Reading the interface between a minibinder and a MADS-box protein

A binding site made mostly of helices poses a problem of mixed chemistry. On this target, a MADS-box domain-containing protein from the Asteraceae, exposed leucines, isoleucines and methionines lie among charged and polar side chains. A binder has to cover the greasy surface while leaving the polar groups with partners or access to water. Ours is a 70-residue minibinder with two helices. The structures here are computed rather than measured, so read every effect on binding as a prediction.

Target sequence: MGRGRIEIKKIENNTNRQVTYSKRRNGIFKKAHELTVLCDANVSLIIFSNTGKFHEYISPSTTTKKIYDMYQTTLGLDLWSSHYERMTETMKKLKDSNNTLRKEIRQRIFGEDLDGWNMNDLTILEQQMQDSLTLVRERKVL

Starting binder: SSNGEKMAAALRIVSLFNQFLAEVDKLEDEKNQAEDDGDDELAAKKLKQVIALFEFIIKYQKAFIKIISN

Computed backbone of the complex, before any changes:
Amino acid sequence: MGRGRIEIKKIENNTNRQVTYSKRRNGIFKKAHELTVLCDANVSLIIFSNTGKFHEYISPSTTTKKIYDMYQTTLGLDLWSSHYERMTETMKKLKDSNNTLRKEIRQRIFGEDLDGWNMNDLTILEQQMQDSLTLVRERKVL
Amino acid sequence: SSNGEKMAAALRIVSLFNQFLAEVDKLEDEKNQAEDDGDDELAAKKLKQVIALFEFIIKYQKAFIKIISN
């Protein structure tokens, strides 16, 4: 804890800075422990000093991996929005492709030879799509 | 089978694609509603359903293109 009223600025003396860092770090770790015990919180603190020294606090009921996994789950909701935006773009391209197919099929009405189209394959595909669509509309667990 | 029958079947398949896409739109609306309700778990579930349905549509479109490219 600083002396009552400390202006919040960089401490210019290197020794005083390191001593203050150690004292304030210990205070933060005590508060993290209090938060863990009093509030049943899962706390992870990672601190690197300006000299590269590593210090960590982790609540006993969790691990650094568990906290990181919880953070990734929360971050995944933000990435999920980005993934949704990509899906929307792909959907637009698929709808445009389907409209193109419809136009190409209609243009063949004007005398194209359709002997290369296998009627059995068309019938099978149509039936498969209809059966799948029925299951999707019934909204069974996918 | 006549060219008329083949054409009719192909146009019915294209209509089925539009119906699949409409189901994707419905799932998308359900996802948006879940987001508005603050139910992020349901919204993520609906997105997974959208992706799965989209993969079916791609599979069927590839099969259809193969048939009509002959």

Mutations are always in the binder. Each variant is built on, and compared with, the best design so far, called the baseline.

The mutation p.Leu53Ile has no predicted effect on binding to the target. On the binder's second helix, leucine and isoleucine both rest against target Val136, so this contact seems indifferent to where the side chain branches. The starting design remains the baseline.

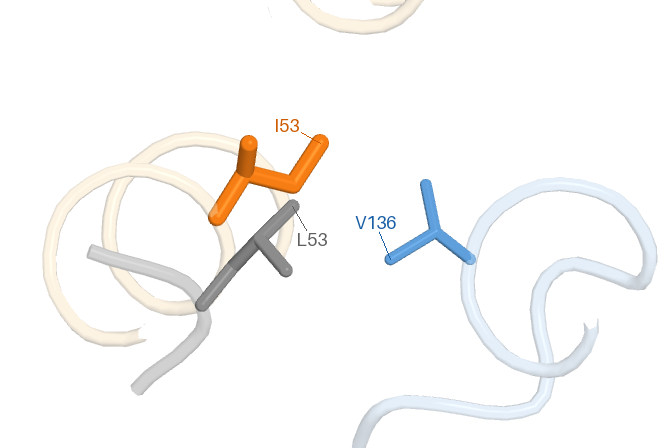
Binder p.Leu53Ile beside target Val136, with the old side chain in gray, the new one in orange and target residues in blue. The close-ups each come from a single predicted structure, whose polar contacts are dashed; the discussion ignores those that don't recur across predictions.

The computed effect of p.Phe20Ile with p.Asn32Thr, judged against the baseline, is neutral. Both lie on the first helix. Phe20 touches target Met129, Ser132 and Leu133, and isoleucine keeps the methionine and leucine contacts. Position 32 has no lasting contact in either form. Neither mutation is kept.

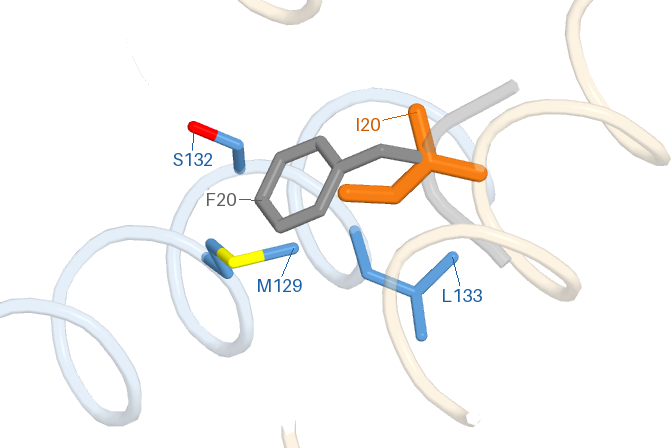
Binder p.Phe20Ile with target Met129, Ser132 and Leu133.

In this binder, p.Glu5Tyr with p.Glu23Val is not expected to alter binding. On the first helix, Tyr5 settles against target Met119, which glutamate only grazes. Val23 still touches target Val136 but gives up salt bridges to target Arg137 and Arg139. Either these changes matter little or they offset each other, and the baseline stands.

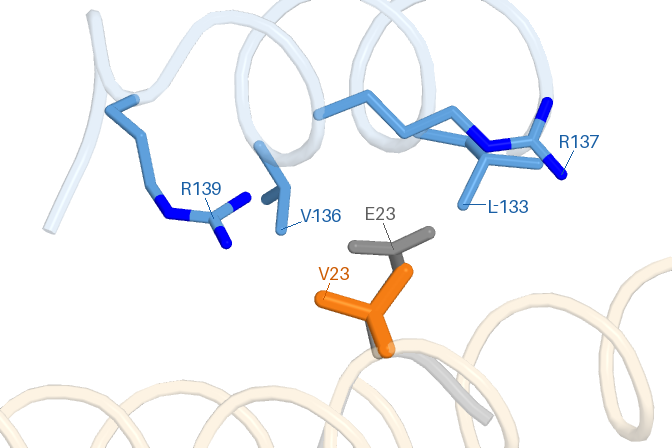
Binder p.Glu23Val with target Leu133, Val136, Arg137 and Arg139.

The p.Glu5Lys variant's affinity is estimated to be close to the baseline's. Lysine lies against target Met119, while binder Ser1 loses contact with that residue. Even a reversal of charge appears tolerable here, but the mutation is not adopted.

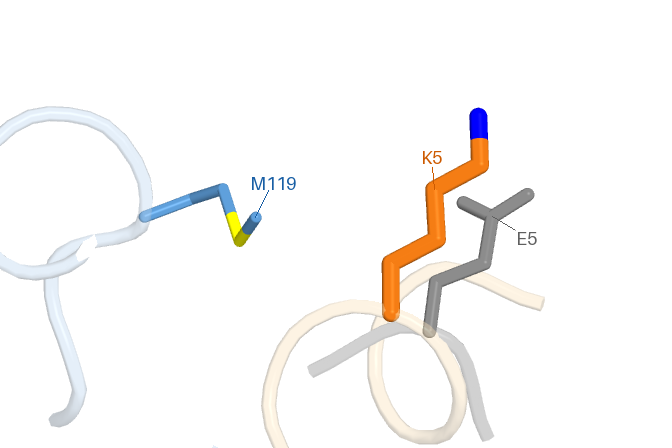
Binder p.Glu5Lys beside target Met119.

For predicted binding, p.Phe20Ala with p.Gln49Ile is neutral. Ala20 leaves target Met129 and Ser132 and only brushes Leu133. On the second helix, position 49 trades target Leu142 for Arg139. Removing an aromatic ring from a hydrophobic patch often carries a cost, and the contacts do not explain why none shows here. The baseline is unchanged.

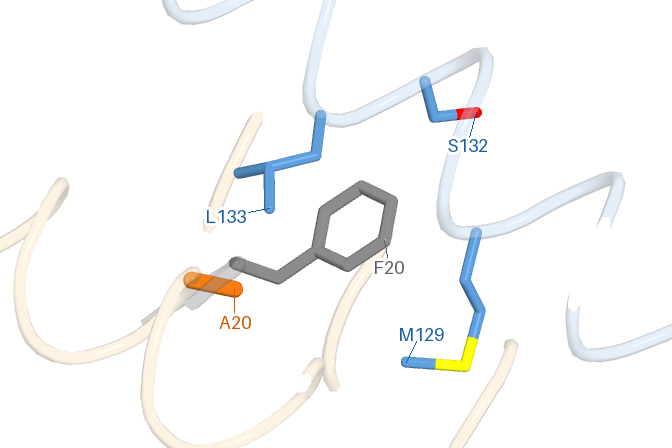
Binder p.Phe20Ala with target Met129, Ser132 and Leu133.

For variant p.Ile13Val, modelled affinity is similar to the baseline's. Ile13, on the first helix, sits among target Leu122, Leu125, Glu126 and Met129. Valine, shorter by a carbon, no longer reaches the leucines. It is still branched and hydrophobic, which may be enough. Ile13 stays.

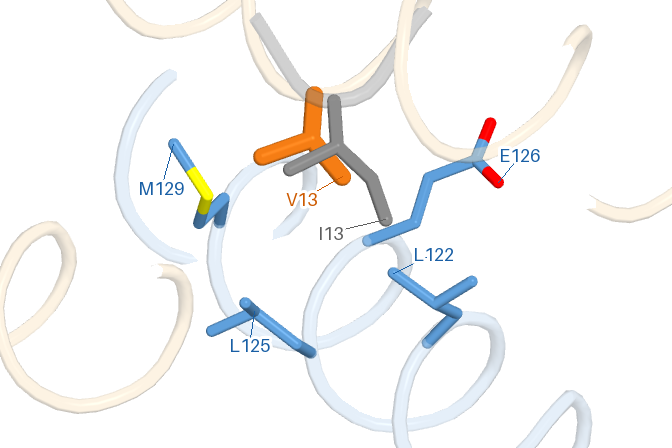
Binder p.Ile13Val among target Leu122, Leu125, Glu126 and Met129.

The pair p.Gln49Ile and p.Ile67Trp is predicted to be unfavorable for binding. Near the end of the second helix, Ile67 fits against target Asp121, Leu122 and Leu125, whereas tryptophan keeps only Leu125. Binder Tyr60 also loses target Gln128 and its hydrogen bond to target Ser132, and Ile49 finds no steady partner. Since p.Gln49Ile appears in an earlier neutral pair, the bulky indole is the likelier cause, though it is not tested alone. Both mutations are dropped.

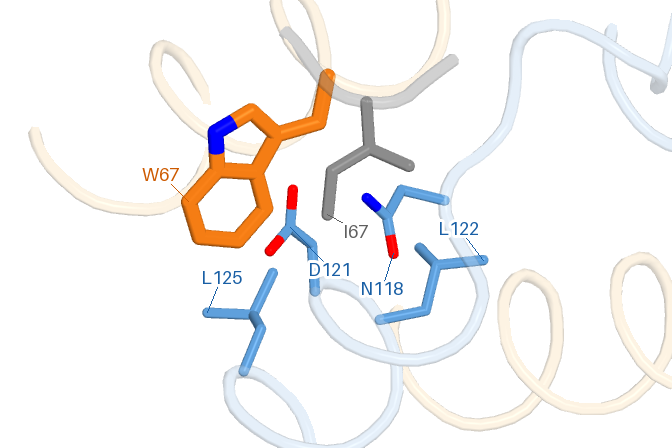
Binder p.Ile67Trp with target Asn118, Asp121, Leu122 and Leu125.

The predicted effect of p.Gln19Tyr with p.Ala43Val, judged against the baseline, is an improvement. On the first helix, Tyr19 keeps glutamine's contact with target Leu133, though in this model not its hydrogen bond to target Arg137. On the second, Val43 reaches target Leu77, where alanine has no steady contact. Binder Met7 and Leu11 also gain contact with target Arg106. Added nonpolar surface may help, but neither mutation can take the credit alone. Both enter the new baseline.

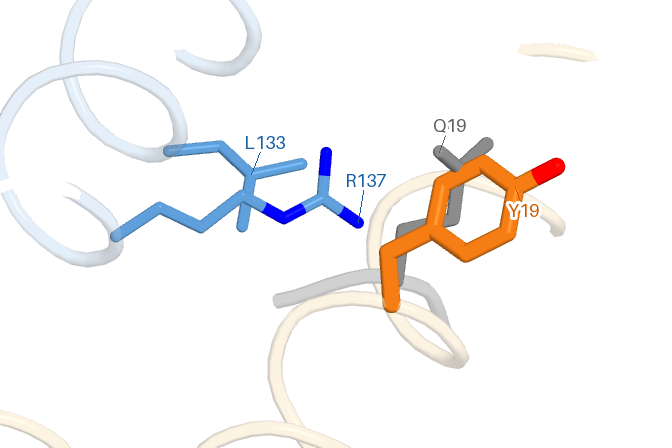
Binder p.Gln19Tyr with target Leu133 and Arg137.

In this updated binder, p.Ile13Val does not alter predicted binding. Valine again lets go of target Leu122 and Leu125 while holding Glu126 and Met129. The same result in two backgrounds supports the idea that a small trim is tolerated here. The baseline keeps isoleucine.

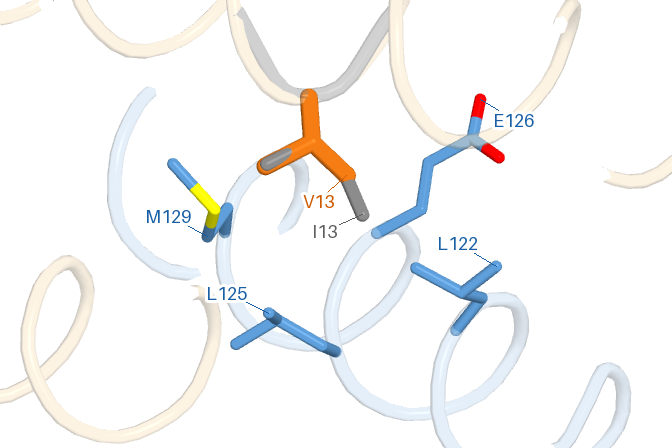
Binder p.Ile13Val with target Leu122, Leu125, Glu126 and Met129.

The affinity of the variant carrying p.Ile13Phe and p.Phe64Trp is estimated to be far lower than the baseline's. These positions sit on different helices, yet both contact target Leu122 and Leu125. Phe13 loses target Leu122 and Glu126, Trp64 exchanges target Leu101 for Trp117, and binder Leu11 comes away from target Arg102 and Ile105. Enlarging both side chains probably overfills a shared hydrophobic cluster, although their effects cannot be separated. The pair is discarded.

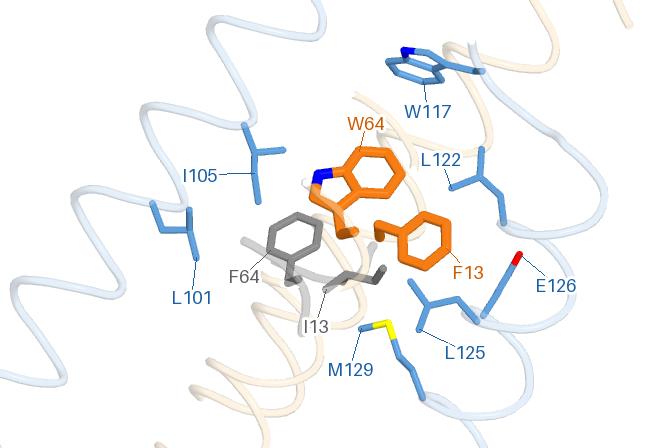
Binder p.Ile13Phe and p.Phe64Trp with target Leu101, Ile105, Trp117, Leu122, Leu125, Glu126 and Met129.

For binding to the target, p.Asn18Asp with p.Ala63Leu is computed to be neutral. Asp18, on the first helix, keeps the hydrogen bond to target Asn98 and adds a salt bridge to target Arg102. Leu63, on the second, touches target Leu125 as alanine does. Charges must shed water to pair up, which may be why the new bridge brings no evident gain. Neither mutation is retained.

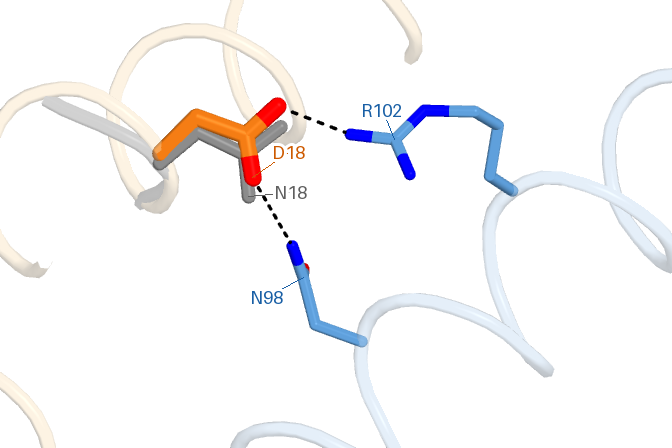
Binder p.Asn18Asp with target Asn98 and Arg102.

With p.Ile67Met and p.Ile68His, modelled affinity is lower than the baseline's. Met67 still meets target Asp121, Leu122 and Leu125. His68 stays against target Trp117 and hydrogen bonds to target Arg108, but the bonds that Ile68 makes to those residues through its backbone are gone. This helix end may prefer compact, branched hydrophobic residues to flexible or polar ones, though either mutation could be responsible. Both isoleucines stay.

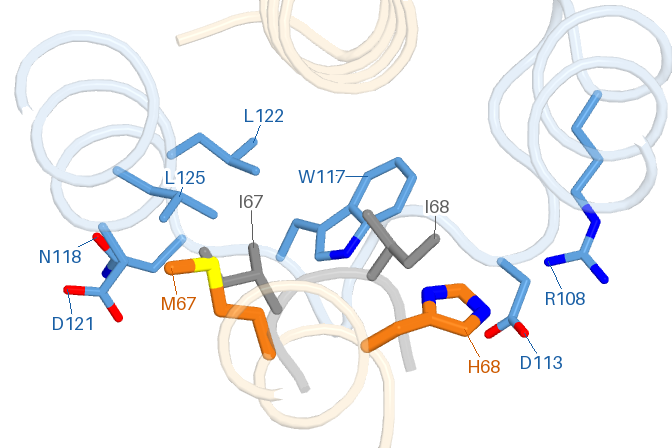
Binder p.Ile67Met and p.Ile68His with target residues including Arg108, Trp117, Asp121, Leu122 and Leu125.

The pair p.Lys6Ala and p.Tyr19Leu has no predicted effect on binding. Early in the first helix, Lys6 hydrogen bonds to the backbone of target Leu114 and Trp117. Alanine cannot, and only skims the surface there. Leu19 preserves the contact with target Leu133. Water may readily replace the lysine's bonds, and position 19 seems not to require a ring. The baseline holds.

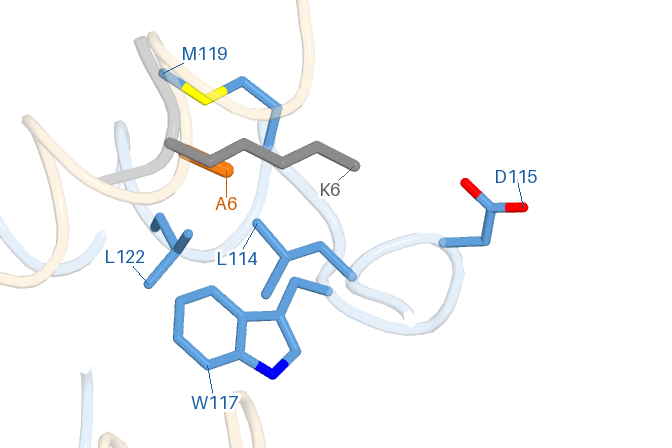
Binder p.Lys6Ala with target Leu114, Asp115, Trp117, Met119 and Leu122.

The computed effect of p.Leu21Asn on binding, judged against the baseline, is an improvement. Leu21, midway along the first helix, leans on target Lys95. Asparagine instead hydrogen bonds to target Asn98 and lies against target Arg102, and an amide plausibly suits these polar neighbors better. The whole binder also shifts: its Asn3 and Lys6 gain hydrogen bonds to target Asp115, while its Ala10 leaves target Ile105. The benefit belongs to this mutation, but may arise partly through the new pose. Asn21 joins the baseline.

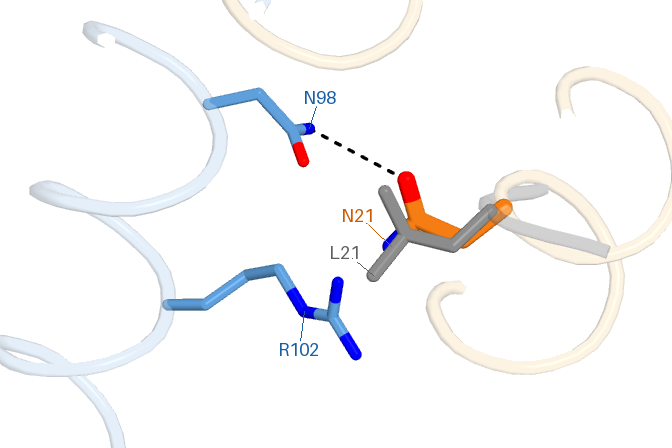
Binder p.Leu21Asn with target Asn98 and Arg102, the old binder superimposed on the new pose.

In this binder, p.Val43Ala with p.Phe54Leu leaves predicted binding about the same. In the shifted pose, position 43 touches target Tyr84 as either valine or alanine. Farther along the second helix, Leu54 keeps target Leu94, Lys95 and Asn98 but falls short of Met91. The smaller side chains apparently cover enough surface, though neither is carried forward.

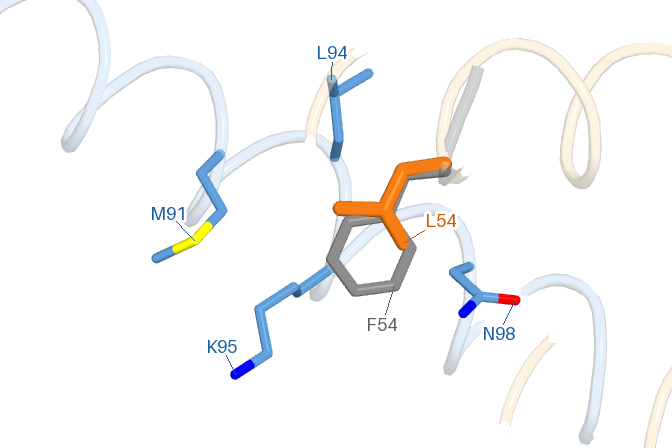
Binder p.Phe54Leu with target Met91, Leu94, Lys95 and Asn98.

The variant combining p.Phe20Met and p.Leu53Ala has an estimated affinity close to the baseline's. Met20 holds target Leu133 but loses Met129 and Val136, while Ala53 still reaches target Val136. As with the earlier substitutions at these positions, side-chain size seems to matter little. The baseline is retained.

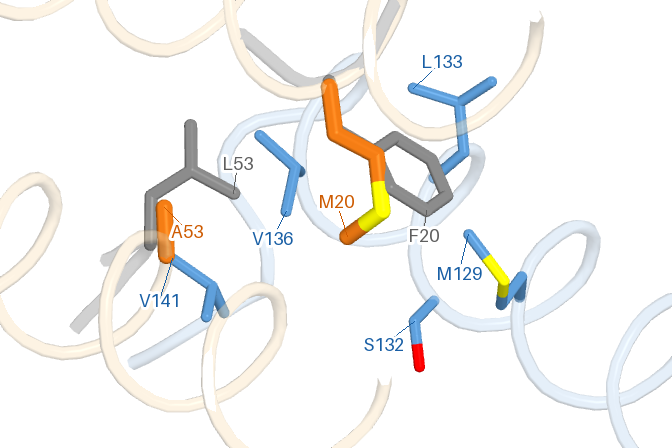
Binder p.Phe20Met and p.Leu53Ala with target Met129, Ser132, Leu133, Val136 and Val141.

For modelled binding, p.Phe56Leu with p.Gln61Asn is neutral. Both shrink side chains on the second helix. Phe56 covers target Ser132, Val136 and Val141, a patch that leucine hardly reaches. Asn61 loses the hydrogen bond to the backbone of target Asn98, but still bonds to that residue and touches target Leu101 and Ile105. What remains may be sufficient. Neither mutation is adopted.

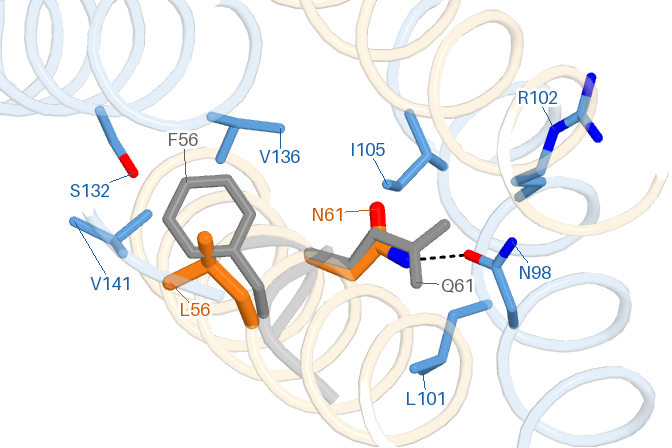
Binder p.Phe56Leu and p.Gln61Asn with target Asn98, Leu101, Arg102, Ile105, Ser132, Val136 and Val141.

For p.Phe54Leu alone, predicted affinity is similar to the baseline's. Leucine again gives up target Met91 and keeps Leu94, Lys95 and Asn98, with no changes elsewhere. The ring's extra reach therefore looks dispensable, although Phe54 stays.

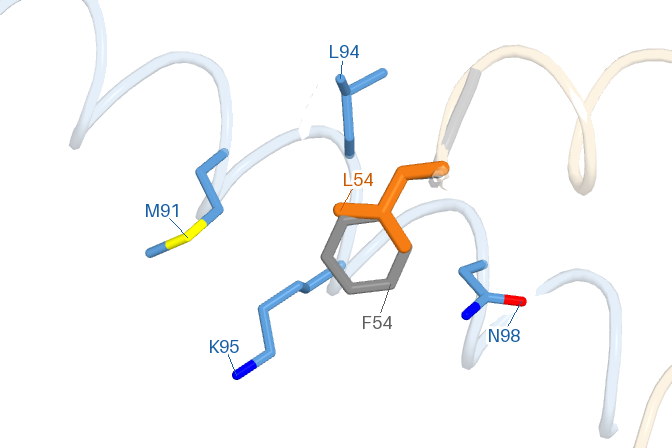
Binder p.Phe54Leu beside target Met91, Leu94, Lys95 and Asn98.

On its own, p.Val43Ala has no computed effect on binding. Alanine still touches target Tyr84, and binder Glu35 and Ala44 also settle against it. Valine thus seems unnecessary in this pose. That hints at Tyr19 as the source of their joint gain, but the pose has shifted since, so the question stays open. The baseline keeps Val43.

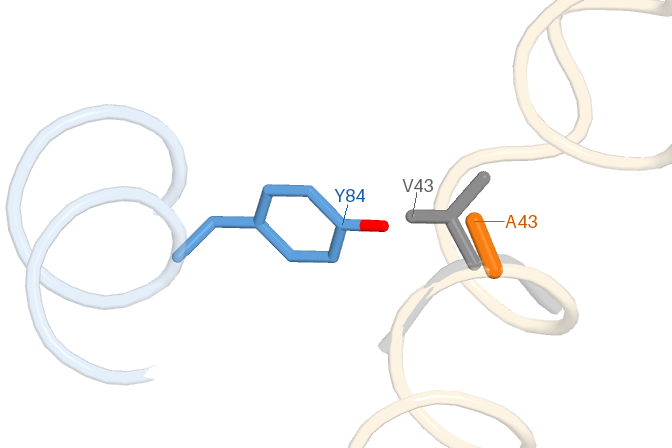
Binder p.Val43Ala beside target Tyr84.

The best design of the series carries p.Gln19Tyr, p.Leu21Asn and p.Ala43Val. It is predicted to bind far better than the starting binder, and its interface is modelled with confidence.

Final binder: SSNGEKMAAALRIVSLFNYFNAEVDKLEDEKNQAEDDGDDELVAKKLKQVIALFEFIIKYQKAFIKIISN

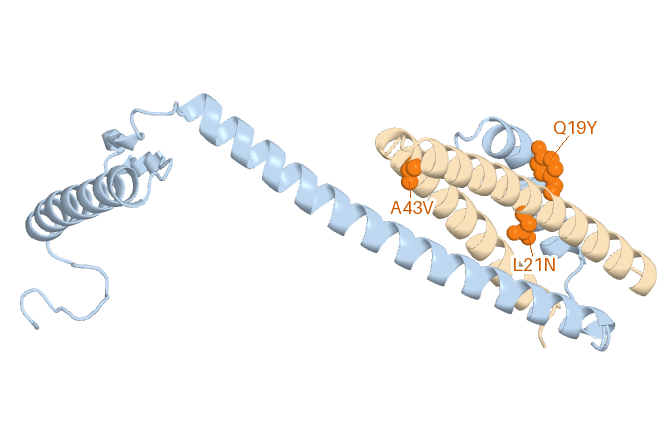
The final complex, with the target in pale blue, the binder in pale orange and side chains that differ from the start as orange spheres.

The predictions favor a binder that fits closely against the hydrophobic patch formed by target Ile105, Trp117, Leu122, Leu125 and Met129. Binder positions 13, 64, 67 and 68 appear to carry this part of the interface, with isoleucine or valine at 13, phenylalanine at 64 and isoleucine at 67 and 68. Every variant predicted to bind worse alters this group, though always through paired mutations. The changes to avoid are larger aromatics at 13 and 64 together, tryptophan at 67, and methionine at 67 combined with histidine at 68.

Beside target Asn98 and Arg102, the predictions favor the small polar asparagine over leucine at binder position 21. They also favor Tyr19, against target Leu133, introduced together with Val43, although leucine at 19 and alanine at 43 are each tolerated in later variants. Binder positions 20, 53, 54 and 56 accept smaller nonpolar side chains, and variants that add a salt bridge at 18 or remove those at 23 show no net change. As modelled, this target wants nonpolar side chains of fitting size on its hydrophobic patch and a hydrogen-bonding partner for the polar stretch beside it.